# Side-chain substitutions in a minibinder against gluconokinase

The target is gluconokinase from Lipomycetaceae: MSHSYTVWVVAGPAGCGKTTVAEFLSKELDAPYVEGDSLHSAENIHKMSIGIALTDDDREPWLKKIVPETFHSIKAQSKPEGQHYGIVTCSALKKKYRDVIRASIRELRDRYGVSVGVRFLFMSMDEEVLLERVRGRQGHYMKESMVASQLRIQELPTVSEIDSVYLNVTHKTPDEVNKLAMQAVRSLP

The starting binder is: MTKKELKKKIDKIVKEYPPTLKTLFLLVFDDGSSLFLLAIPPKDPDDPGAKPRFNLSEPKGDEEFSEKQEKKIKKFLKELKKALKKKKKKRKR

Structure prediction before any mutation:
């Protein structure tokens, strides 16, 4: 099923290349790119800055903003009728987080009377390769323990998540990852 | 090898090692053309009659792959089998 407005959530653990892919898709589709972390409340930003882990109650209001804010960015472009895309980054590591994001489109459909859909492009790489990549980054605060924790808690898309595609980007060049990402968009209309 | 023969080989691998999640695979040939494989899990993993599927996006051109292409395809098929087999073993734990 195609939608008039489609929000692509570029998901997966930190360090797997979400921003690079989101920027590529934004250019190729002439679509706005929203950095999902920018949508956090000041309280959430503060907690993260002092090393306090967010709870699910902390995340829920933020997750509810992911699609609506991206949709509003699409509308702000004031493009003619037709198919429109928006790109947003969000780790969305657990199915319950993806489900909160999915549920948020109901309000948009009710309020605006438009066909709005969400899709997930879930990026990941083998733990060993991701950890090696993190070790090689000087001046970055992204510890191996943080990445390992994300890999332990991540829940890959299930068979019931028909709006999602998994991309294993282990040992892929940025160009190959971009080709995969664009093919995923073409394959899930 | 023909495109039809490739589809038969992929079908065998996907049926023997059903994917557990929708996964996209890529092969890039020396001329820059690409082959994409979308491996699709059975609709209901608890239904023994539900079968895995796949969609294959092939480069345009002749029905038969060149010798250089065939070499890369054989490597790709080995990597595909290994990737799907690895996920199957993790489920048994």
């Amino acid at each position: 099923m195609s939608h008039s407005y489609t929000v692509w959530v570029v998901a997966g653990p930190a360090g797997c290349g979400k921003t690079t892919v989101a920027e590529f898709l934004s250019k190729e589709l002439d679509a706005p790119y929203v950095e999902g972390d920018s949508l956090h409340s000041a309280e959430n930003i503060h907690k993260m800055s002092i090393g306090i882990a967010l709870t699910d109650d902390d995340r829920e209001p933020w997750l509810k903003k992911i699609v609506p804010e991206t949709f509003h960015s699409i509308k702000a472009q004031s493009k003619p009728e037709g198919q429109h895309y928006g790109i947003v980054t969000c780790s969305a590591l657990k199915k319950k987080y993806r489900d909160v994001i999915r549920a948020s489109i109901r309000e948009l459909r009710d309020r605006y009377g438009v066909s709005v859909g969400v899709r997930f492009l879930f990026m990941s790489m083998d733990e060993e390769v991701l950890l090696e990549r993190v070790r090689g980054r000087q001046g970055h605060y992204m510890k191996e323990s943080m990445v390992a924790s994300q890999l332990r808690i991540q829940e890959l898309p299930t068979v019931s998540e028909i709006d999602s595609v998994y991309l294993n980007v282990t040992h892929k060049t940025p160009d190959e990852v971009n080709k995969l990402a664009m093919q995923a968009v073409r394959s899930l209309p | 090898m023909t495109k039809k023969e490739l589809k038969k080989k992929i079908d065998k691998i996907v049926k023997e090692y059903p994917p557990t999640l929708k996964t996209l695979f890529l092969l890039v040939f020396d001329d820059g053309s690409s082959l994409f494989l979308l491996a699709i899990p059975p609709k209901d993993p608890d239904d023994p009659g539900a079968k895995p599927r796949f969609n294959l996006s092939e480069p345009k051109g002749d029905e038969e792959f060149s010798e250089k292409q065939e070499k890369k395809i054989k490597k790709f098929l080995k990597e595909l089998k290994k990737a799907l087999k690895k996920k199957k073993k993790k489920r048994k734990r």

All structures and binding effects described here are predicted by computation, not measured in a laboratory.

## Lys87→Gln

What follows from removing a positive charge in the binder's second helix?

Prediction: Lys87→Gln is expected to enhance affinity greatly. Both side chains only graze target Tyr166, so the contacts do not explain the gain. This variant becomes the template, the best design so far, on which substitutions are made.

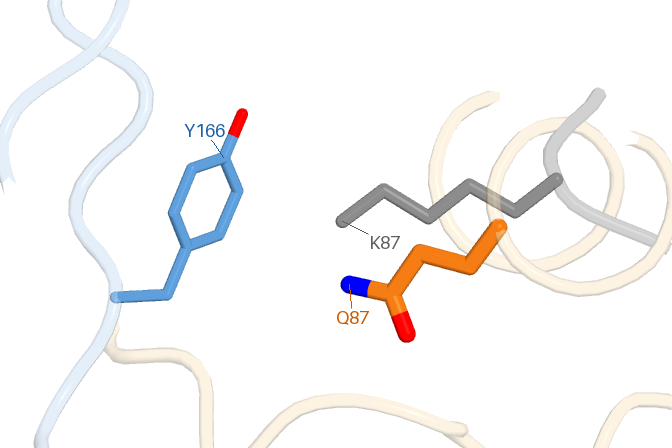
Binder Lys87→Gln near target Tyr166, with the old side chain gray, the new one orange and target residues blue. The close-ups each come from a single predicted structure, whose polar contacts are dashed; the text follows the consensus of the predictions, so the two can differ.

## Val28→Pro

How does the binder's first strand respond to proline?

Prediction: With Val28→Pro, computed binding goes down sharply. Valine brushes target Glu176 and Lys179, proline only Glu176. Little contact is lost, so the likelier cause is proline's constrained backbone, which suits strands poorly.

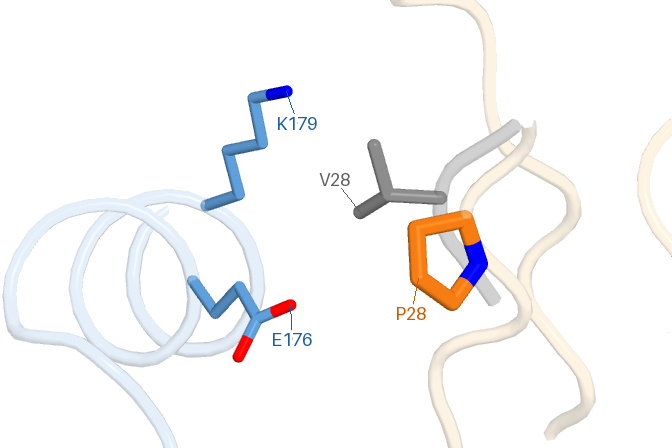
Binder Val28→Pro with target Glu176 and Lys179.

## Phe36→Arg

Can arginine replace an aromatic ring in the binder's second strand?

Prediction: Phe36→Arg is far inferior by the score. Phenylalanine rests against the target's helical Lys179 and Gln183, whereas the variant cannot be placed reliably. Losing the ring and bringing positive charge near Lys179 may both contribute.

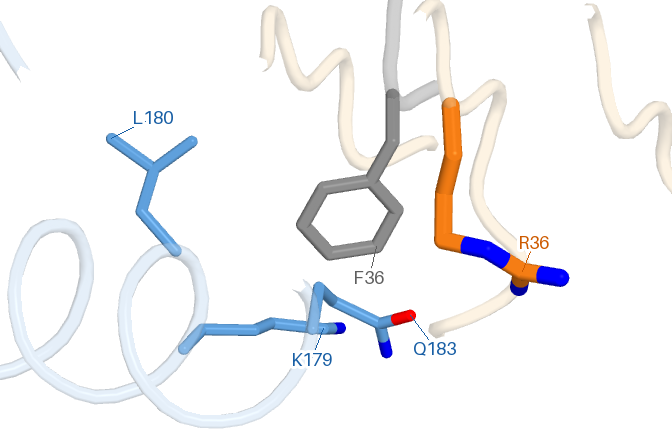
Binder Phe36→Arg with target Lys179, Leu180 and Gln183.

## Val28→Glu/Leu38→Asp

What do acidic side chains on these two binder strands do?

Prediction: Val28→Glu/Leu38→Asp is expected to reduce affinity substantially. Glu28 replaces valine's light contacts with a salt bridge to target Lys179, but lies near the like-charged Glu176. Asp38 keeps leucine's faint contact with target Ser187 and loses that with Val165.

Elsewhere, binder Leu21 and Lys22 gain packing, but Lys22 loses its hydrogen bond to target Ile162, and binder Leu24 leaves target Leu180. These losses and the repulsion may outweigh the salt bridge, though neither substitution is isolated.

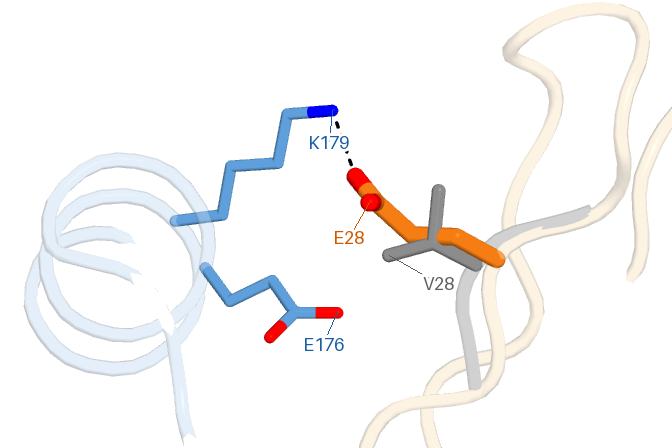
Binder Val28→Glu with target Glu176 and Lys179.

## Leu24→Ile

Does it matter where this first-strand binder side chain branches?

Prediction: Leu24→Ile leaves predicted binding greatly reduced. The backbone hydrogen bond with target Tyr166 persists, as does packing against Leu180, Gln183 and Ala184, but contact shifts from target Leu167 to Val165. Leucine's shape probably fits better between the target's strand and helix.

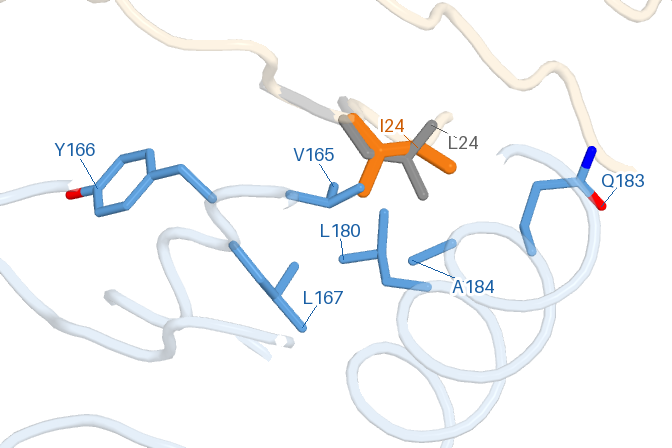
Binder Leu24→Ile among target Val165, Tyr166, Leu167, Leu180, Gln183 and Ala184.

## Phe25→Tyr/Lys86→Tyr

What happens when tyrosines enter the binder's first strand and second helix?

Prediction: Computed binding goes up with Phe25→Tyr/Lys86→Tyr, and both join the template. Position 25 skims target Leu180 before and after. Lys86 forms a salt bridge with target Asp126, while Tyr86 makes no lasting target contact. The contacts do not explain the improvement, and neither substitution can be credited alone.

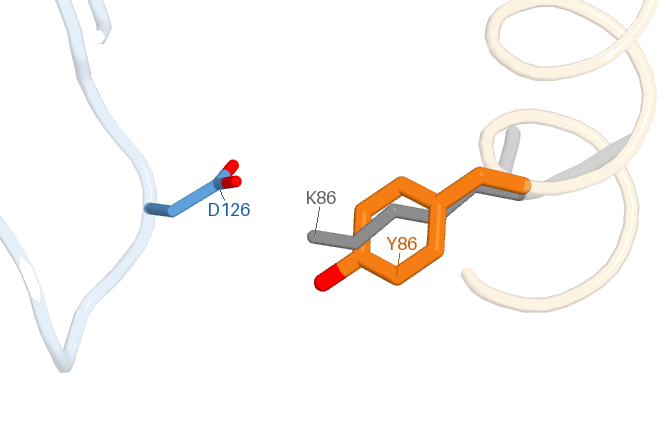
Binder Lys86→Tyr with target Asp126.

## Leu24→Ile/Val28→Arg

How does isoleucine at binder position 24 fare with arginine on the same strand?

Prediction: Leu24→Ile/Val28→Arg is far inferior to the template by the score. No dependable bound arrangement emerges to compare with Leu24's close packing and Val28's light contacts. Isoleucine is costly by itself, so arginine's share is unclear.

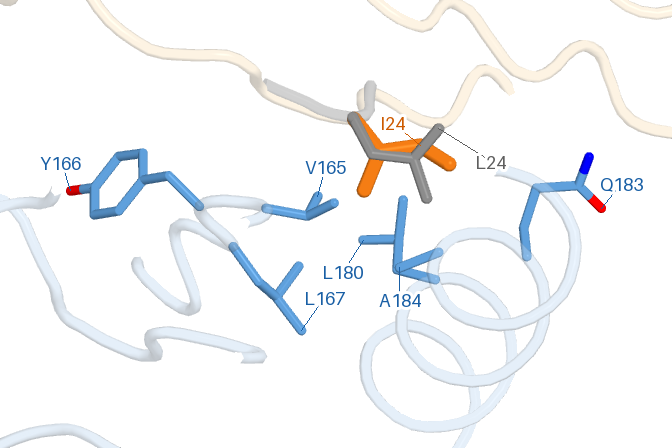
Binder Leu24→Ile with target residues including Tyr166, Leu167 and Leu180.

## Lys22→Ile

Can a hydrophobic residue stand in for this binder loop lysine?

Prediction: Lys22→Ile is expected to reduce affinity. Backbone pairing with target Tyr166 remains, but lysine's hydrogen bond to the backbone of target Ile162 gives way to packing against that residue. Binder Leu21 also gains contact with target Pro157. The hydrogen bond appears to be worth more than the added packing.

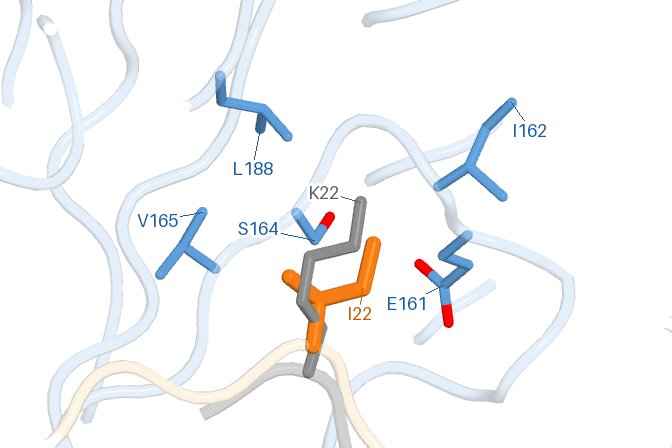
Binder Lys22→Ile with target Glu161, Ile162, Ser164, Val165 and Leu188.

## Leu24→Trp/Tyr25→Trp

What comes of adjacent tryptophans in the binder's first strand?

Prediction: Computed binding goes down steeply for Leu24→Trp/Tyr25→Trp. Trp24 retains leucine's partners, adding a backbone hydrogen bond with target Asn168 and packing against Ser187. Trp25 leans on Asn168, where tyrosine only grazes target Leu180. Binder Lys22, Leu26 and Val28 gain contacts too. None of this explains the decline, although the bulky rings might strain the binder's fold.

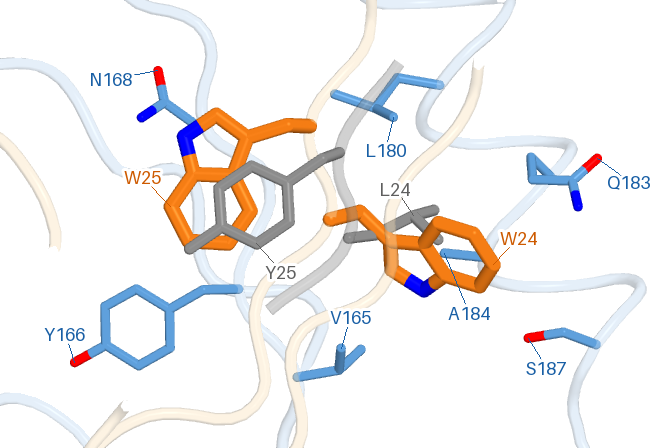
Binder Leu24→Trp/Tyr25→Trp with target residues including Tyr166, Asn168, Leu180 and Ser187.

## Lys22→Pro

What is the effect of stiffening the binder loop with proline?

Prediction: Predicted binding is severely reduced by Lys22→Pro, and the binder's placement becomes uncertain. Lysine hydrogen-bonds to the backbones of target Ile162 and Tyr166. Proline has neither a side-chain donor nor a backbone NH, which plausibly disrupts this arrangement.

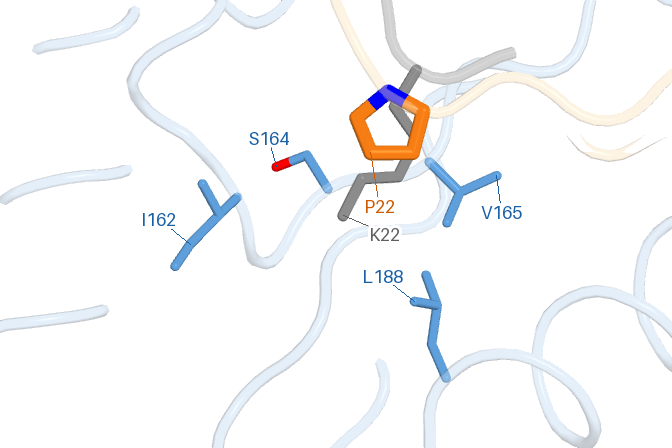
Binder Lys22→Pro with target Ile162, Ser164, Val165 and Leu188.

## Leu21→Phe

Does an aromatic ring suit the neighboring binder loop position?

Prediction: Leu21→Phe is inferior by the score. In the template, leucine lies against target Leu156 and Tyr166. Phenylalanine keeps Leu156 and reaches Pro157 but gives up Tyr166, suggesting that the rigid ring spans this patch less well.

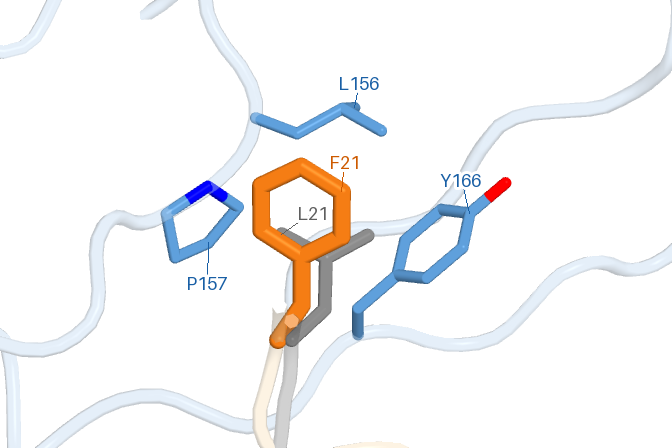
Binder Leu21→Phe with target Leu156, Pro157 and Tyr166.

## Leu21→Arg

Does a long, charged side chain suit the same position?

Prediction: Predicted binding is improved by Leu21→Arg, which enters the template. Arginine preserves the packing against target Leu156 and Tyr166, adds Pro157, and hydrogen-bonds to that proline's backbone. Its flexible hydrocarbon stem probably does leucine's job while its polar tip reaches the carbonyl.

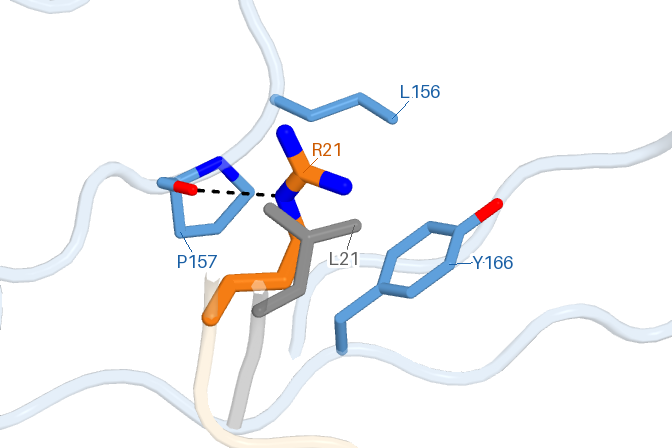
Binder Leu21→Arg with target Leu156, Pro157 and Tyr166.

## Lys22→Arg/Tyr25→Met

What if the binder loop takes another arginine and the first strand a methionine?

Prediction: Lys22→Arg/Tyr25→Met is expected to reduce affinity greatly. Arg22 maintains backbone pairing with target Tyr166 but lacks lysine's bond to Ile162. Met25, like tyrosine, scarcely meets target Leu180. Positive charge alone may be insufficient at position 22, but either substitution could be responsible.

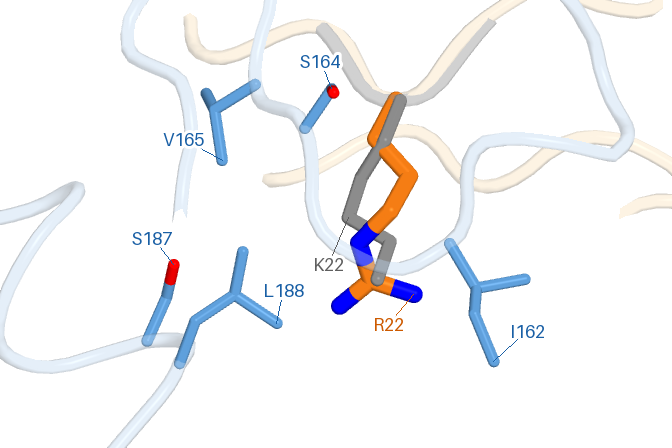
Binder Lys22→Arg with target Ile162, Ser164, Val165, Ser187 and Leu188.

## Lys22→Asp

How does reversing the charge at binder position 22 play out?

Prediction: Lys22→Asp sends computed binding far down, leaving no trustworthy model of the complex. Aspartate is short and cannot donate lysine's hydrogen bond to the backbone of target Ile162, a likely part of the penalty.

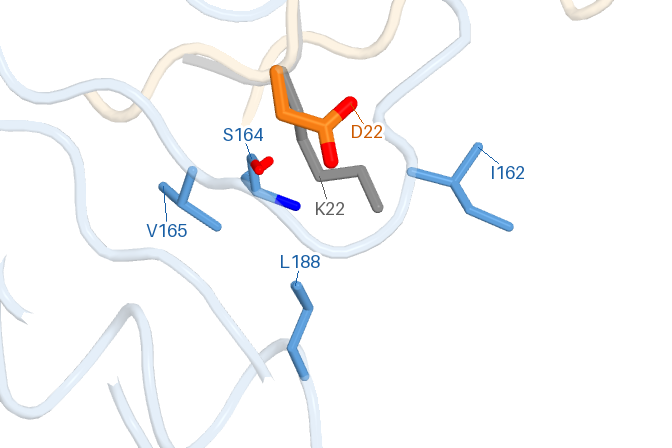
Binder Lys22→Asp, overlaid on the earlier design's pose, with target Ile162, Ser164, Val165 and Leu188.

## Leu24→Val/Val28→Ile

Can one hydrophobic residue on the binder's first strand shrink while another grows?

Prediction: By the score, Leu24→Val/Val28→Ile is far inferior. The variant has no well-defined position on the target. Valine may be too short to reach target Leu167 and Leu180 as Leu24 does, though the substitution at the peripheral position 28 could also matter.

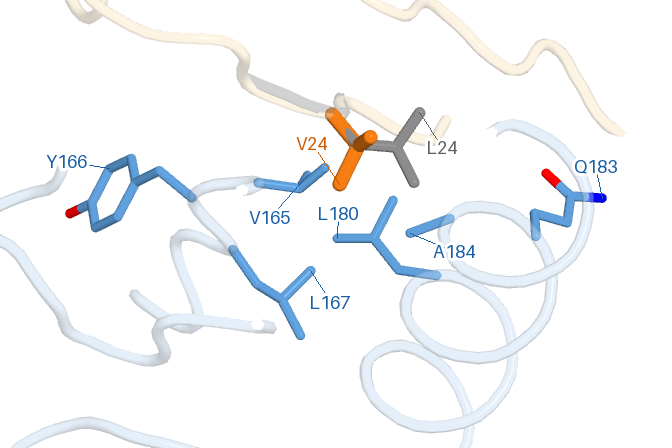
Binder Leu24→Val among target Val165, Tyr166, Leu167, Leu180, Gln183 and Ala184.

## Leu26→His

What does a polar ring do where the binder's first strand meets the target helix?

Prediction: With Leu26→His, predicted binding is strongly reduced. Leucine sits against target Glu176 and Leu180, histidine against Lys179 and Leu180, and binder Phe36 gains contact with Leu180. Histidine is probably a poorer partner for that nonpolar target side chain.

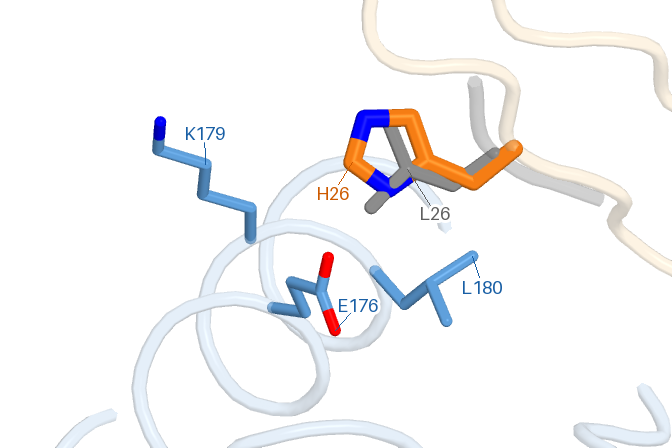
Binder Leu26→His with target Glu176, Lys179 and Leu180.

## Tyr25→Ile

Can isoleucine, common in strands, replace the ring at binder position 25?

Prediction: Tyr25→Ile is expected to reduce affinity sharply, and the complex is no longer modelled with confidence. Tyrosine's marginal contact with target Leu180 does not account for this. Its ring may instead support the binder's own fold.

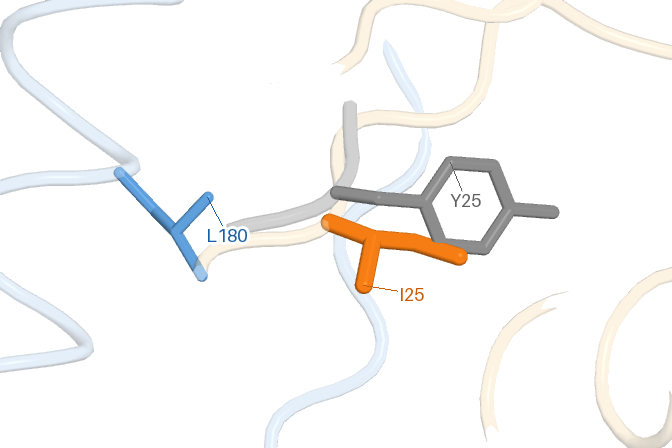
Binder Tyr25→Ile with target Leu180.

## Leu21→Arg/Phe25→Tyr/Lys86→Tyr/Lys87→Gln

The best design carries these four substitutions and is far superior to the start by the score, with a confidently predicted interface.

Its sequence is: MTKKELKKKIDKIVKEYPPTRKTLYLLVFDDGSSLFLLAIPPKDPDDPGAKPRFNLSEPKGDEEFSEKQEKKIKKFLKELKKALKYQKKKRKR

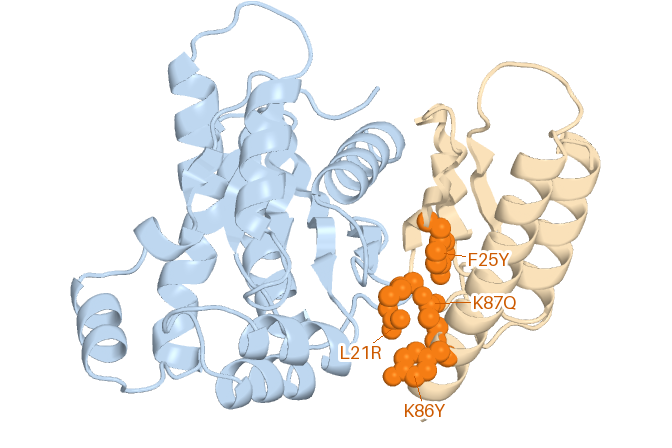
The final complex, with the target pale blue, the binder pale orange and side chains that differ from the start as orange spheres.

The predictions favor a binder that pairs its backbone with target Tyr166 through positions 22 and 24, then covers the adjacent helix with nonpolar side chains. Binder Leu24 fits among target Leu167, Leu180, Gln183 and Ala184. Binder Leu26 covers target Glu176 and Leu180, and binder Phe36 rests on target Lys179 and Gln183.

Along the target loop, they favor long side chains that donate hydrogen bonds to its backbone: binder Arg21 to Pro157 and Lys22 to Ile162. Binder Thr20, Pro41 and Pro45 engage target Val159, while binder Thr23 lies against Tyr166. Gln87 and the Tyr25/Tyr86 pair are also favored in the binder, despite little direct contact.

The predictions disfavor replacing binder Lys22, reshaping Leu24, and putting histidine at 26, arginine at 36, isoleucine at 25 or proline at 28. They also caution against judging a variant by a new salt bridge or extra packing alone, since both appear in variants whose computed binding goes down.